# Fitting a minibinder to a thioredoxin domain-containing protein

Lysine and arginine pose an awkward problem for a binder: their tips are charged, their stems are greasy, and both move freely. The site considered here, on a thioredoxin domain-containing protein from Clostridium, mixes such residues with acids and exposed aromatic rings, so a partner has to reconcile charge with shape. All structures and binding outcomes below came from computation, and none was tested by experiment.

Target sequence: MIDLTKGLSFNEYLEKQHQKYGDVQDKAYDETSLSEITKEEVKKLEKPVHAAVFTEGFCPDCIVTIPFIQRMAEENPNLKLHFMPRTGFETFLEEAVGDARIPTIITFDENMNPKGAYVETPKGLRDKMVGLSGDDKKALVVDYRAGKYNNLVEKDLLEIIL

Starting binder, 85 residues: NELDLSLLSPEERELYEELEPFLEEHPEEAKEFFEERFGGGGFSDPREAARAAKTNPQARMQLDYFMHILSYPGVREEIEERAAQ

In silico complex, binder last:
């Protein structure tokens, strides 16, 4: 159903975002590194996994997440990324994961059978938001986007890859 | 006082024009709704962002993210719920 051959490479995606929004995504990628444990885990992938990465450069949560999945792909060539715009895929995303929010990463095995999905933010972050006031939610979002909870991003991405 | 629409697609323009009177009816609730999603990151006025967006990449990001959030299903209902509290 989905045609991954229409996806951009990371370098094509990064250049497109740079031309429109400046170096925000560039800097986030440059400043992002995986934990050593995550590097060890991603290297265990023995068969191809294709990831459809639905992302737009204006989205601050995409800016956080995209560097992590890209750094994982750099550690293991079995992880193959396809960067897709959200525009034009809203109905597909609603049908596939129940929501057209971004970032959304949907993984497929070597035969293109679905494996897993990561939608918007890590599960652990959403758990922390339960019961918070508006001001506390804003503070948590600031901390998340500043990298305080990068371990939760890494955990959830590993779960859809491995 | 009005959003500069020159950078919006026809679809974005229609969406904004449909919802703008509603946002003006509930200005504080709308502001709170968007600020939560922007995470306190300097978003104050989409009209200023739209004017600056032709030459300022950060302003263009703010405009595009504002339009993306505005496109969420249930935005009107959520803002109305805040107004009823």
């Amino acid at each position: 159903m989905i045609d991954l051959t229409k996806g951009l490479s990371f370098n094509e995606y990064l250049e497109k975002q740079h031309q429109k929004y400046g170096d925000v995504q560039d800097k986030a990628y440059d400043e992002t590194s995986l934990s050593e444990i995550t590097k060890e885990e991603v290297k265990k992938l023995e068969k191809p996994v294709h990831a459809a990465v639905f992302t737009e450069g204006f989205c601050p949560d995409c800016i956080v997440t995209i560097p992590f999945i890209q750094r994982m792909a750099e550690e293991n060539p079995n992880l193959k990324l396809h960067f897709m715009p959200r525009t034009g895929f809203e109905t597909f995303l609603e049908e596939a994961v129940g929501d057209a929010r971004i970032p959304t990463i949907i993984t497929f095995d070597e035969n293109m059978n679905p494996k897993g999905a990561y939608v918007e933010t890590p599960k652990g972050l959403r758990d922390k938001m339960v019961g918070l006031s508006g001001d506390d939610k804003k503070a948590l979002v600031v901390d998340y986007r500043a990298g305080k909870y990068n371990n939760l991003v890494e955990k959830d991405l590993l779960e859809i890859i491995l | 006082n009005e959003l500069d629409l020159s950078l919006l697609s026809p679809e974005e323009r229609e969406l904004y024009e449909e919802l703008e009177p509603f946002l003006e009816e509930h200005p504080e609730e709308a502001k709170e709704f968007f600020e939560e999603r922007f995470g306190g990151g300097g978003f104050s006025d989409p009209r200023e962002a739209a004017r600056a967006a032709k030459t300022n990449p950060q302003a263009r990001m703010q405009l595009d993210y504002f339009m993306h959030i505005l496109s969420y299903p249930g935005v009107r209902e959520e803002i109305e719920e805040r107004a009823a509290q």

The starting model engaged the target with two helices. On binder helix 4, Pro57, Arg60, Met61, Asp64, Tyr65 and His68 lay across a patch centered on target Tyr21 and Phe58. On helix 2, Glu35 and Glu36 met target Lys138, while the backbone at Arg37 and Phe38 hydrogen-bonded to target Arg145. Each mutant was made from, and compared with, the best design up to that point, called the current lead.

## 1. M61L and D64P

Together, M61L and D64P were predicted to impair binding severely. Binder Met61 had rested against target Tyr21, Val24 and Phe58. Asp64 had touched both rings, hydrogen-bonded to Tyr21 and formed a salt bridge with target Lys20. The mutant could not be placed reliably on the target. Proline removes the charge and tends to break helices, while leucine is less pliable than methionine, so either change may have contributed.

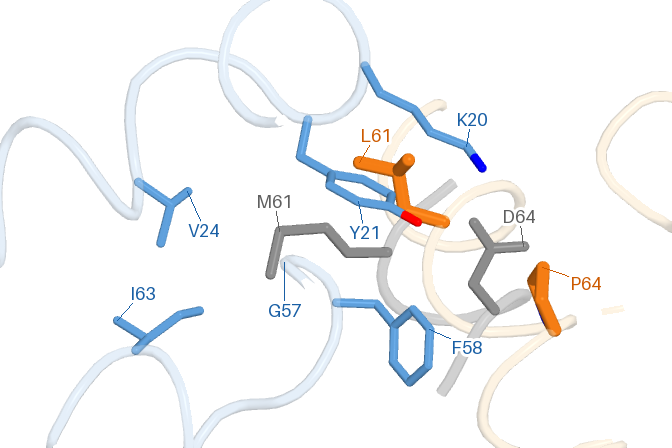
M61L and D64P laid onto the earlier pose near target Lys20, Tyr21, Val24 and Phe58, with old side chains in gray, new ones in orange and target residues in blue. Throughout, dashed lines are the polar contacts of just the one model drawn; the text counts only contacts that most of the models share.

## 2. R60Q and D64S

The pairing of R60Q with D64S was computed to be strongly unfavorable. Binder Arg60 had leaned on target Tyr21, close to the like charge of Lys20. Glutamine would remove that repulsion, but serine at 64 could not replace the salt bridge to Lys20, and no dependable binding pose emerged. Loss of Asp64 was a plausible cause, although it was not tested alone.

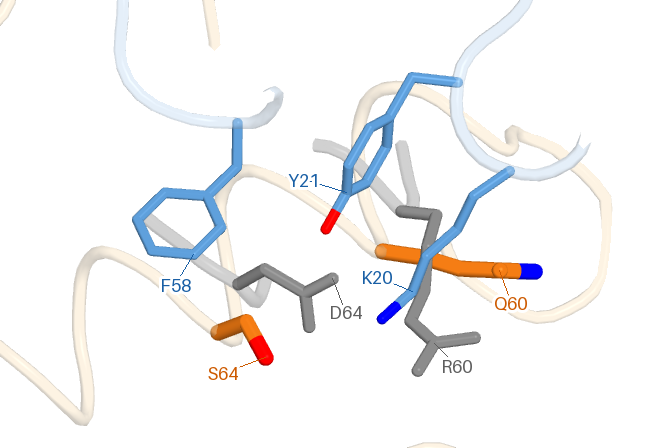
R60Q and D64S superimposed on the earlier pose, with target Lys20, Tyr21 and Phe58.

## 3. S71L

S71L was predicted to impair binding. Binder Ser71, on helix 4, had only grazed target Arg86. Leucine found no lasting contact, and the hydrogen bond from binder Tyr65 to target Arg145 disappeared. A larger, nonpolar group probably suited this charged edge poorly.

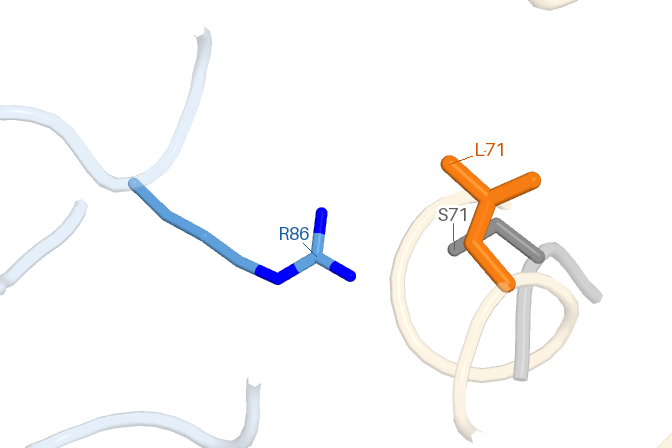
S71L beside target Arg86.

## 4. M61K

On its own, M61K was computed to be highly unfavorable, leaving no trustworthy model of the complex. Lysine resembles methionine in length and flexibility, but it would bring a charge into the hydrophobic cluster of target Tyr21, Val24 and Phe58. The cost of stripping water from that charge was a likely explanation. The starting design remained the current lead.

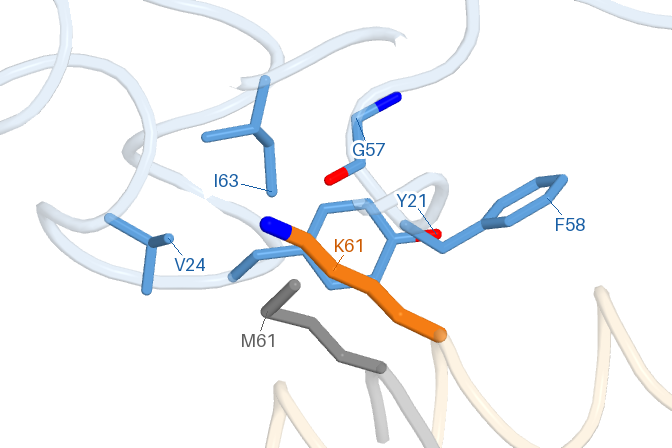
M61K overlaid on the earlier pose, among target Tyr21, Val24, Phe58 and Ile63.

## 5. H68Y

H68Y was predicted to improve binding. Binder His68 had nestled against target Phe58, Arg86 and Ile102. Tyrosine kept those neighbors and added a hydrogen bond to the backbone of Ile102. Its longer reach apparently let one side chain cover nonpolar surface and satisfy a polar group as well. This mutant became the current lead.

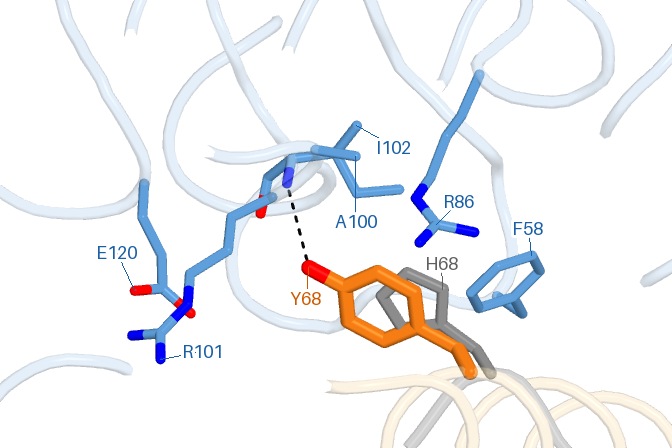
H68Y with target Phe58, Arg86, Arg101 and Ile102.

## 6. F22L and S44V

Made together, F22L and S44V were computed to be favorable. Neither binder position, 22 in helix 1 or 44 in a loop, held a persistent contact with the target before or after. Binder Tyr68 did gain a contact with target Arg101, perhaps through a small adjustment of the fold. The benefit could not be assigned to either change, and both were carried forward.

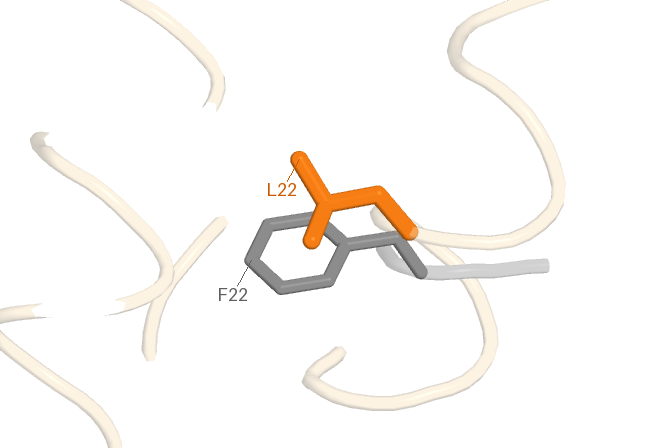
F22L, with no target residue close enough to be drawn.

## 7. S71F

For S71F, the prediction was a sharp impairment of binding. In the current lead, binder Ser71 now hydrogen-bonded to target Arg86. Phenylalanine could not make that bond and found no stable partner. Binder Tyr68 also lost touch with target Arg101, and binder Tyr72 lost a hydrogen bond to target Glu120. As with leucine, nonpolar bulk here seemed to unsettle other parts of the interface.

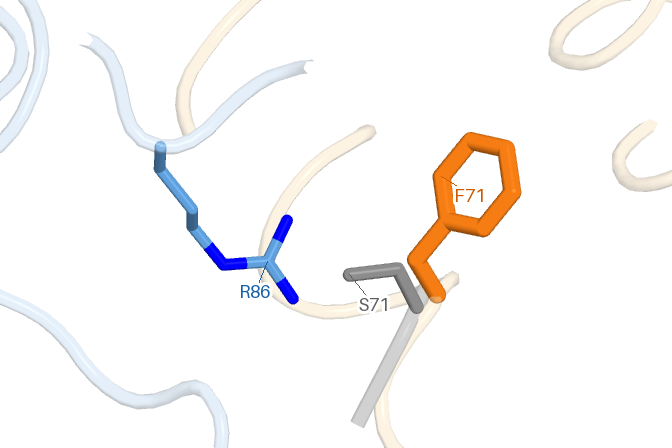
S71F beside target Arg86.

## 8. E29A

E29A left predicted binding essentially unchanged. Although binder position 29 belonged to helix 2, neither glutamate nor alanine there engaged the target consistently, which suggested that this charge was dispensable. The change was not kept.

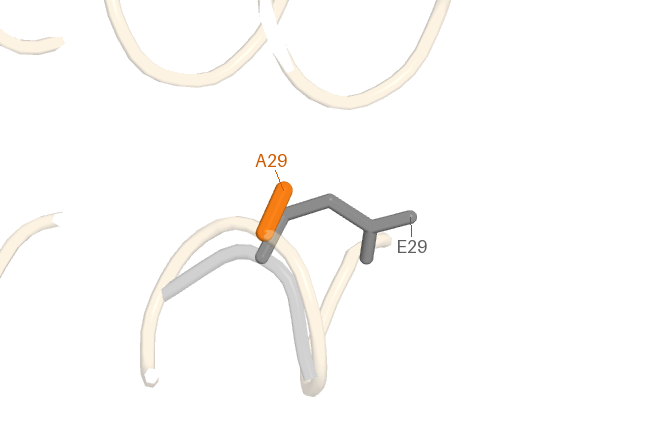
E29A, with no target residue within drawing range.

## 9. E14A

The effect of E14A was computed to be neutral. This position in binder helix 1 made no sustained contact with the target as either residue, so there was little to gain or lose. The current lead kept Glu14.

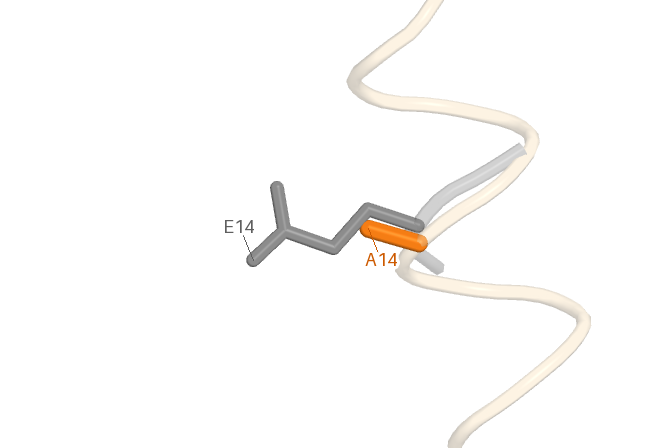
E14A, with no target residue near enough to show.

## 10. G40A

G40A was predicted to improve binding. Binder Gly40, in the loop after helix 2, had merely brushed target Lys138. Alanine settled against that lysine, and the two residues formed a hydrogen bond between their backbones. A methyl group adds a little nonpolar surface and narrows the conformations open to a loop, which may have held the backbone in a bonding position. Ala40 joined the current lead.

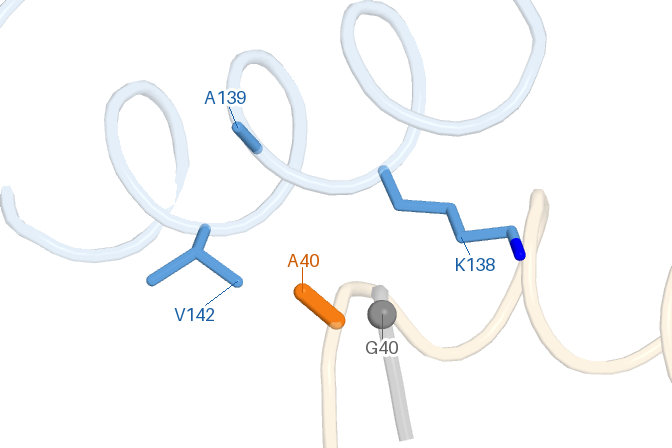
G40A near target Lys138, Ala139 and Val142.

## 11. F38E

F38E was computed to be very unfavorable. The backbone hydrogen bond from binder position 38 to target Arg145 survived, but binder Glu35 lost its close fit against target Lys138. Binder Glu32, which in the current lead formed a salt bridge with Lys138 near the like charge of target Asp135, drew away from both. An acid might look attractive near an arginine, yet the ring it replaced had probably helped to position helix 2.

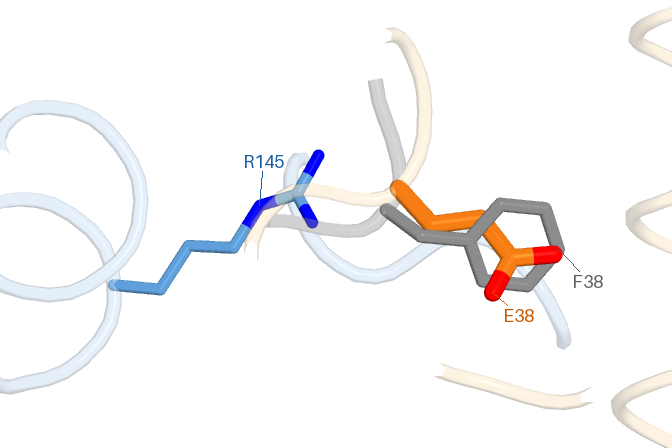
F38E with target Arg145.

## 12. A40Q

With A40Q, predicted binding stayed about the same. Glutamine preserved both the backbone hydrogen bond and the close contact with target Lys138. This fitted the idea that binder position 40 worked through its main chain and the base of its side chain, with the extra length adding little. Alanine was retained.

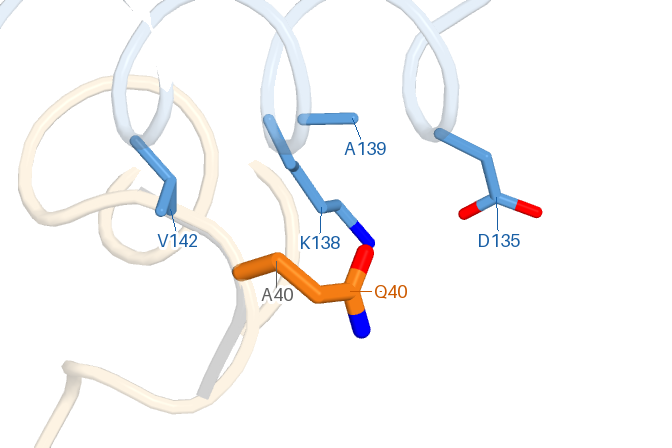
A40Q near target Asp135, Lys138, Ala139 and Val142.

## 13. E36K

E36K was predicted to impair binding greatly. Binder Glu36 had lain against target Lys138, whereas lysine made no lasting contact. The Glu32 salt bridge and the snug fit of Glu35 against Lys138 went too, and a new contact between binder Arg60 and target Lys20 did not compensate. Placing a positive charge beside Lys138 probably repelled this stretch of helix 2.

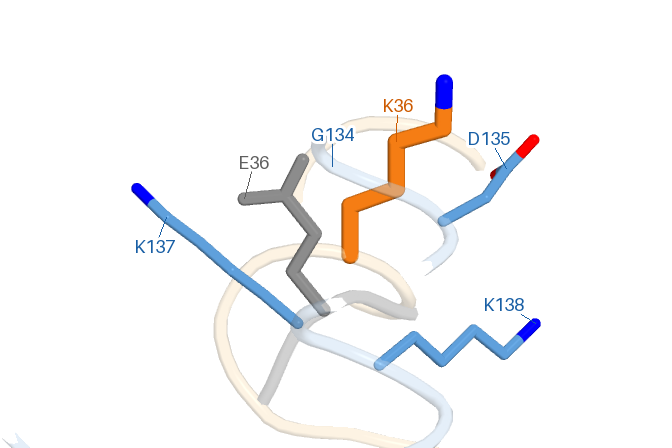
E36K facing target Gly134, Asp135, Lys137 and Lys138.

## 14. E32R and E36R

Combining E32R with E36R was computed to be deeply unfavorable. Both binder glutamates had engaged target Lys138, and neither arginine found a regular partner, even with target Asp135 near position 32. Binder Ala40 lost its hold on Lys138, and Arg37 lost its backbone bond to target Arg145, although Arg60 again picked up Lys20. Charge repulsion was once more the likely cause, with the share of each change unknown.

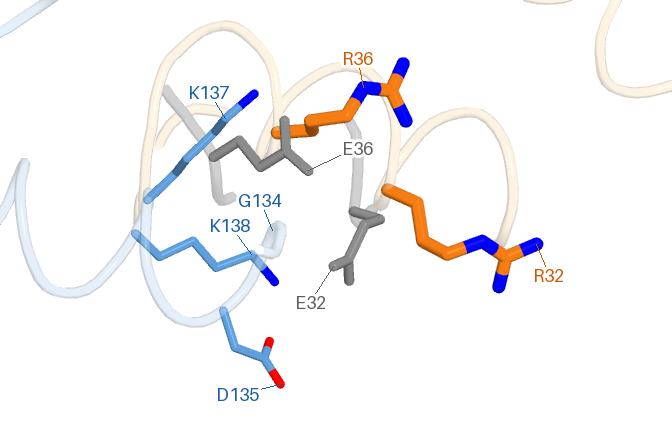
E32R and E36R facing target Asp135, Lys137 and Lys138.

## 15. E36W and A40F

Introducing E36W and A40F together was predicted to impair binding. Binder Trp36 traded target Lys138 for Lys137, gaining a surface contact and a backbone hydrogen bond, while Phe40 gave up the contacts that alanine had made with Lys138. Binder Arg37 acquired a salt bridge with target Glu120 but lost its bond to Arg145, and the Glu32 salt bridge broke. The two rings appeared to shift helix 2 into a poorer arrangement, though neither could be blamed individually.

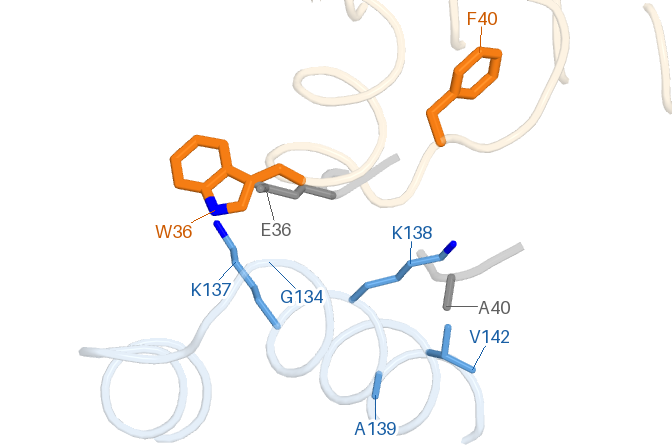
E36W and A40F near target Lys137, Lys138 and Val142.

## 16. Y68S

Y68S was computed to be unfavorable. Binder Tyr68 had spanned target Phe58, Arg86, Arg101 and Ile102 and bonded to the Ile102 backbone. Serine reached only Phe58. A hydroxyl evidently needed the ring to deliver it, and the ring's own surface probably mattered too.

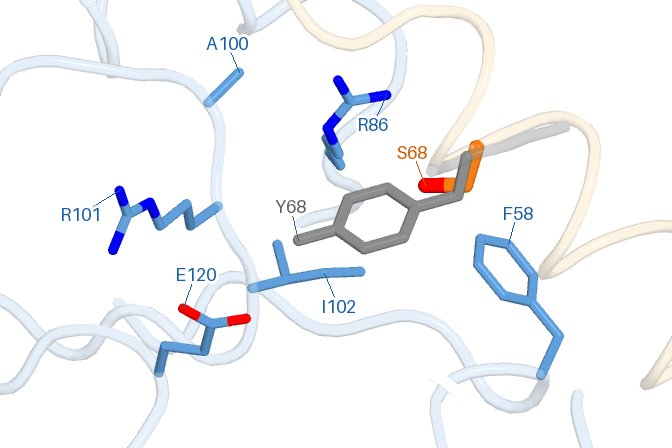
Y68S with target Phe58, Arg86, Arg101 and Ile102.

## 17. E36D

Shortening the side chain with E36D was predicted to impair binding. Where binder Glu36 had fitted against target Lys138, aspartate only skimmed Gly134, Lys138 and Val141. The Glu32 salt bridge and the close fit of Glu35 were lost as well. Negative charge alone thus seemed insufficient, and glutamate's extra reach or greater preference for helices may have made the difference.

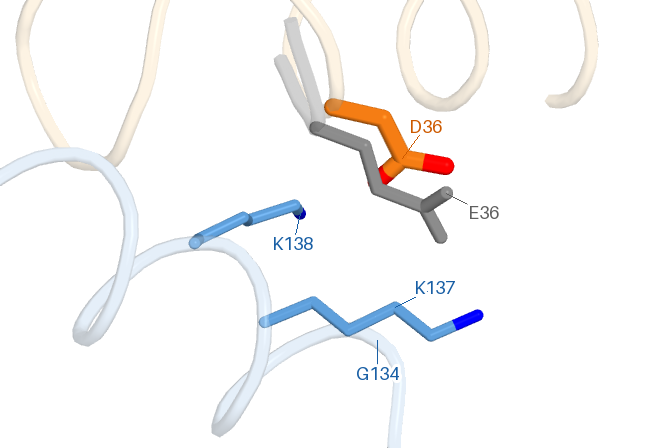
E36D near target Gly134, Lys137 and Lys138.

## 18. G39S

G39S was computed to be unfavorable. Binder Gly39, in the loop, had lightly touched target Lys138, Val141, Val142 and Arg145, and serine kept only faint contact with the last two. Binder Glu32 and Glu35 again loosened from Lys138. Glycine may have permitted a turn or a close approach that a side chain obstructed.

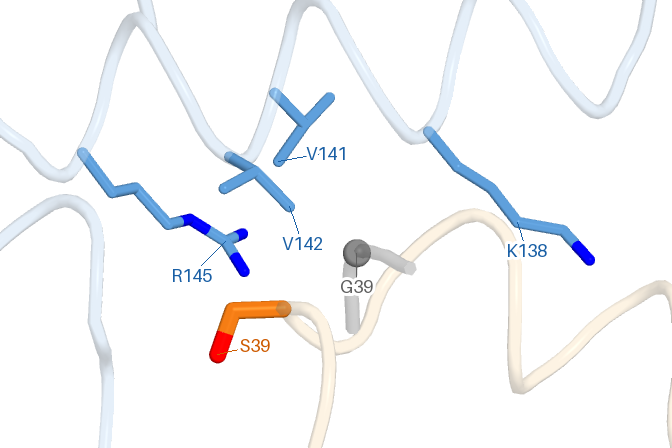
G39S among target Lys138, Val141, Val142 and Arg145.

## The resulting design

The best design overall was mutant 10, which carried F22L, G40A, S44V and H68Y. It was predicted to bind far better than the starting design, and its interface was modelled with confidence.

Final sequence: NELDLSLLSPEERELYEELEPLLEEHPEEAKEFFEERFGAGGFVDPREAARAAKTNPQARMQLDYFMYILSYPGVREEIEERAAQ

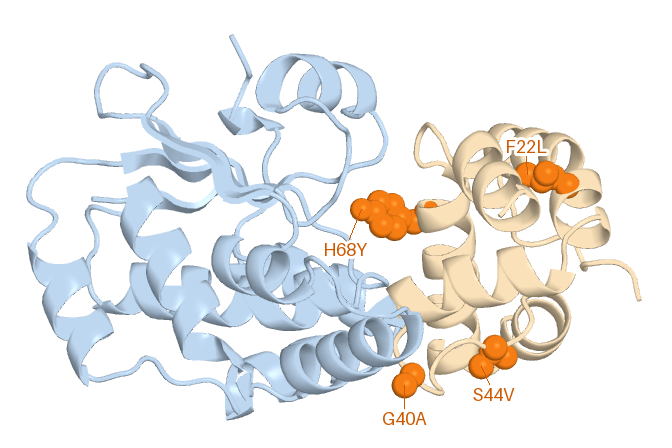
The whole final complex, with the target in pale blue, the binder in pale orange and side chains that differ from the start as orange spheres.

## What this target wants from a binder

On binder helix 4, the predictions favored a hydrophobic methionine at 61 against target Tyr21, Val24 and Phe58, where lysine fared badly. Asp64 paired with target Lys20, and both mutants that replaced it lost a reliable pose, though each carried a second change. Position 68 did best with tyrosine, whose ring covered target Phe58 and Ile102 and which also bonded to the Ile102 backbone. Position 71 favored small, polar serine beside target Arg86 over leucine or phenylalanine. Binder Tyr65, bonded to target Arg145, and Tyr72, bonded to Asp99 and Arg101, also contributed contacts but were never varied.

Around target Lys138 and Arg145, the predictions favored acidic side chains and a well-placed backbone. Binder Glu32, Glu35 and Glu36 gathered around the lysine, with glutamate preferred even to aspartate at 36. The following residues did best as phenylalanine at 38, glycine at 39 and alanine or glutamine at 40. The things to avoid were positive charge facing Lys138, an acid in place of Phe38, and paired bulky rings at 36 and 40, all of which were computed to pull helix 2 out of its contacts with that lysine.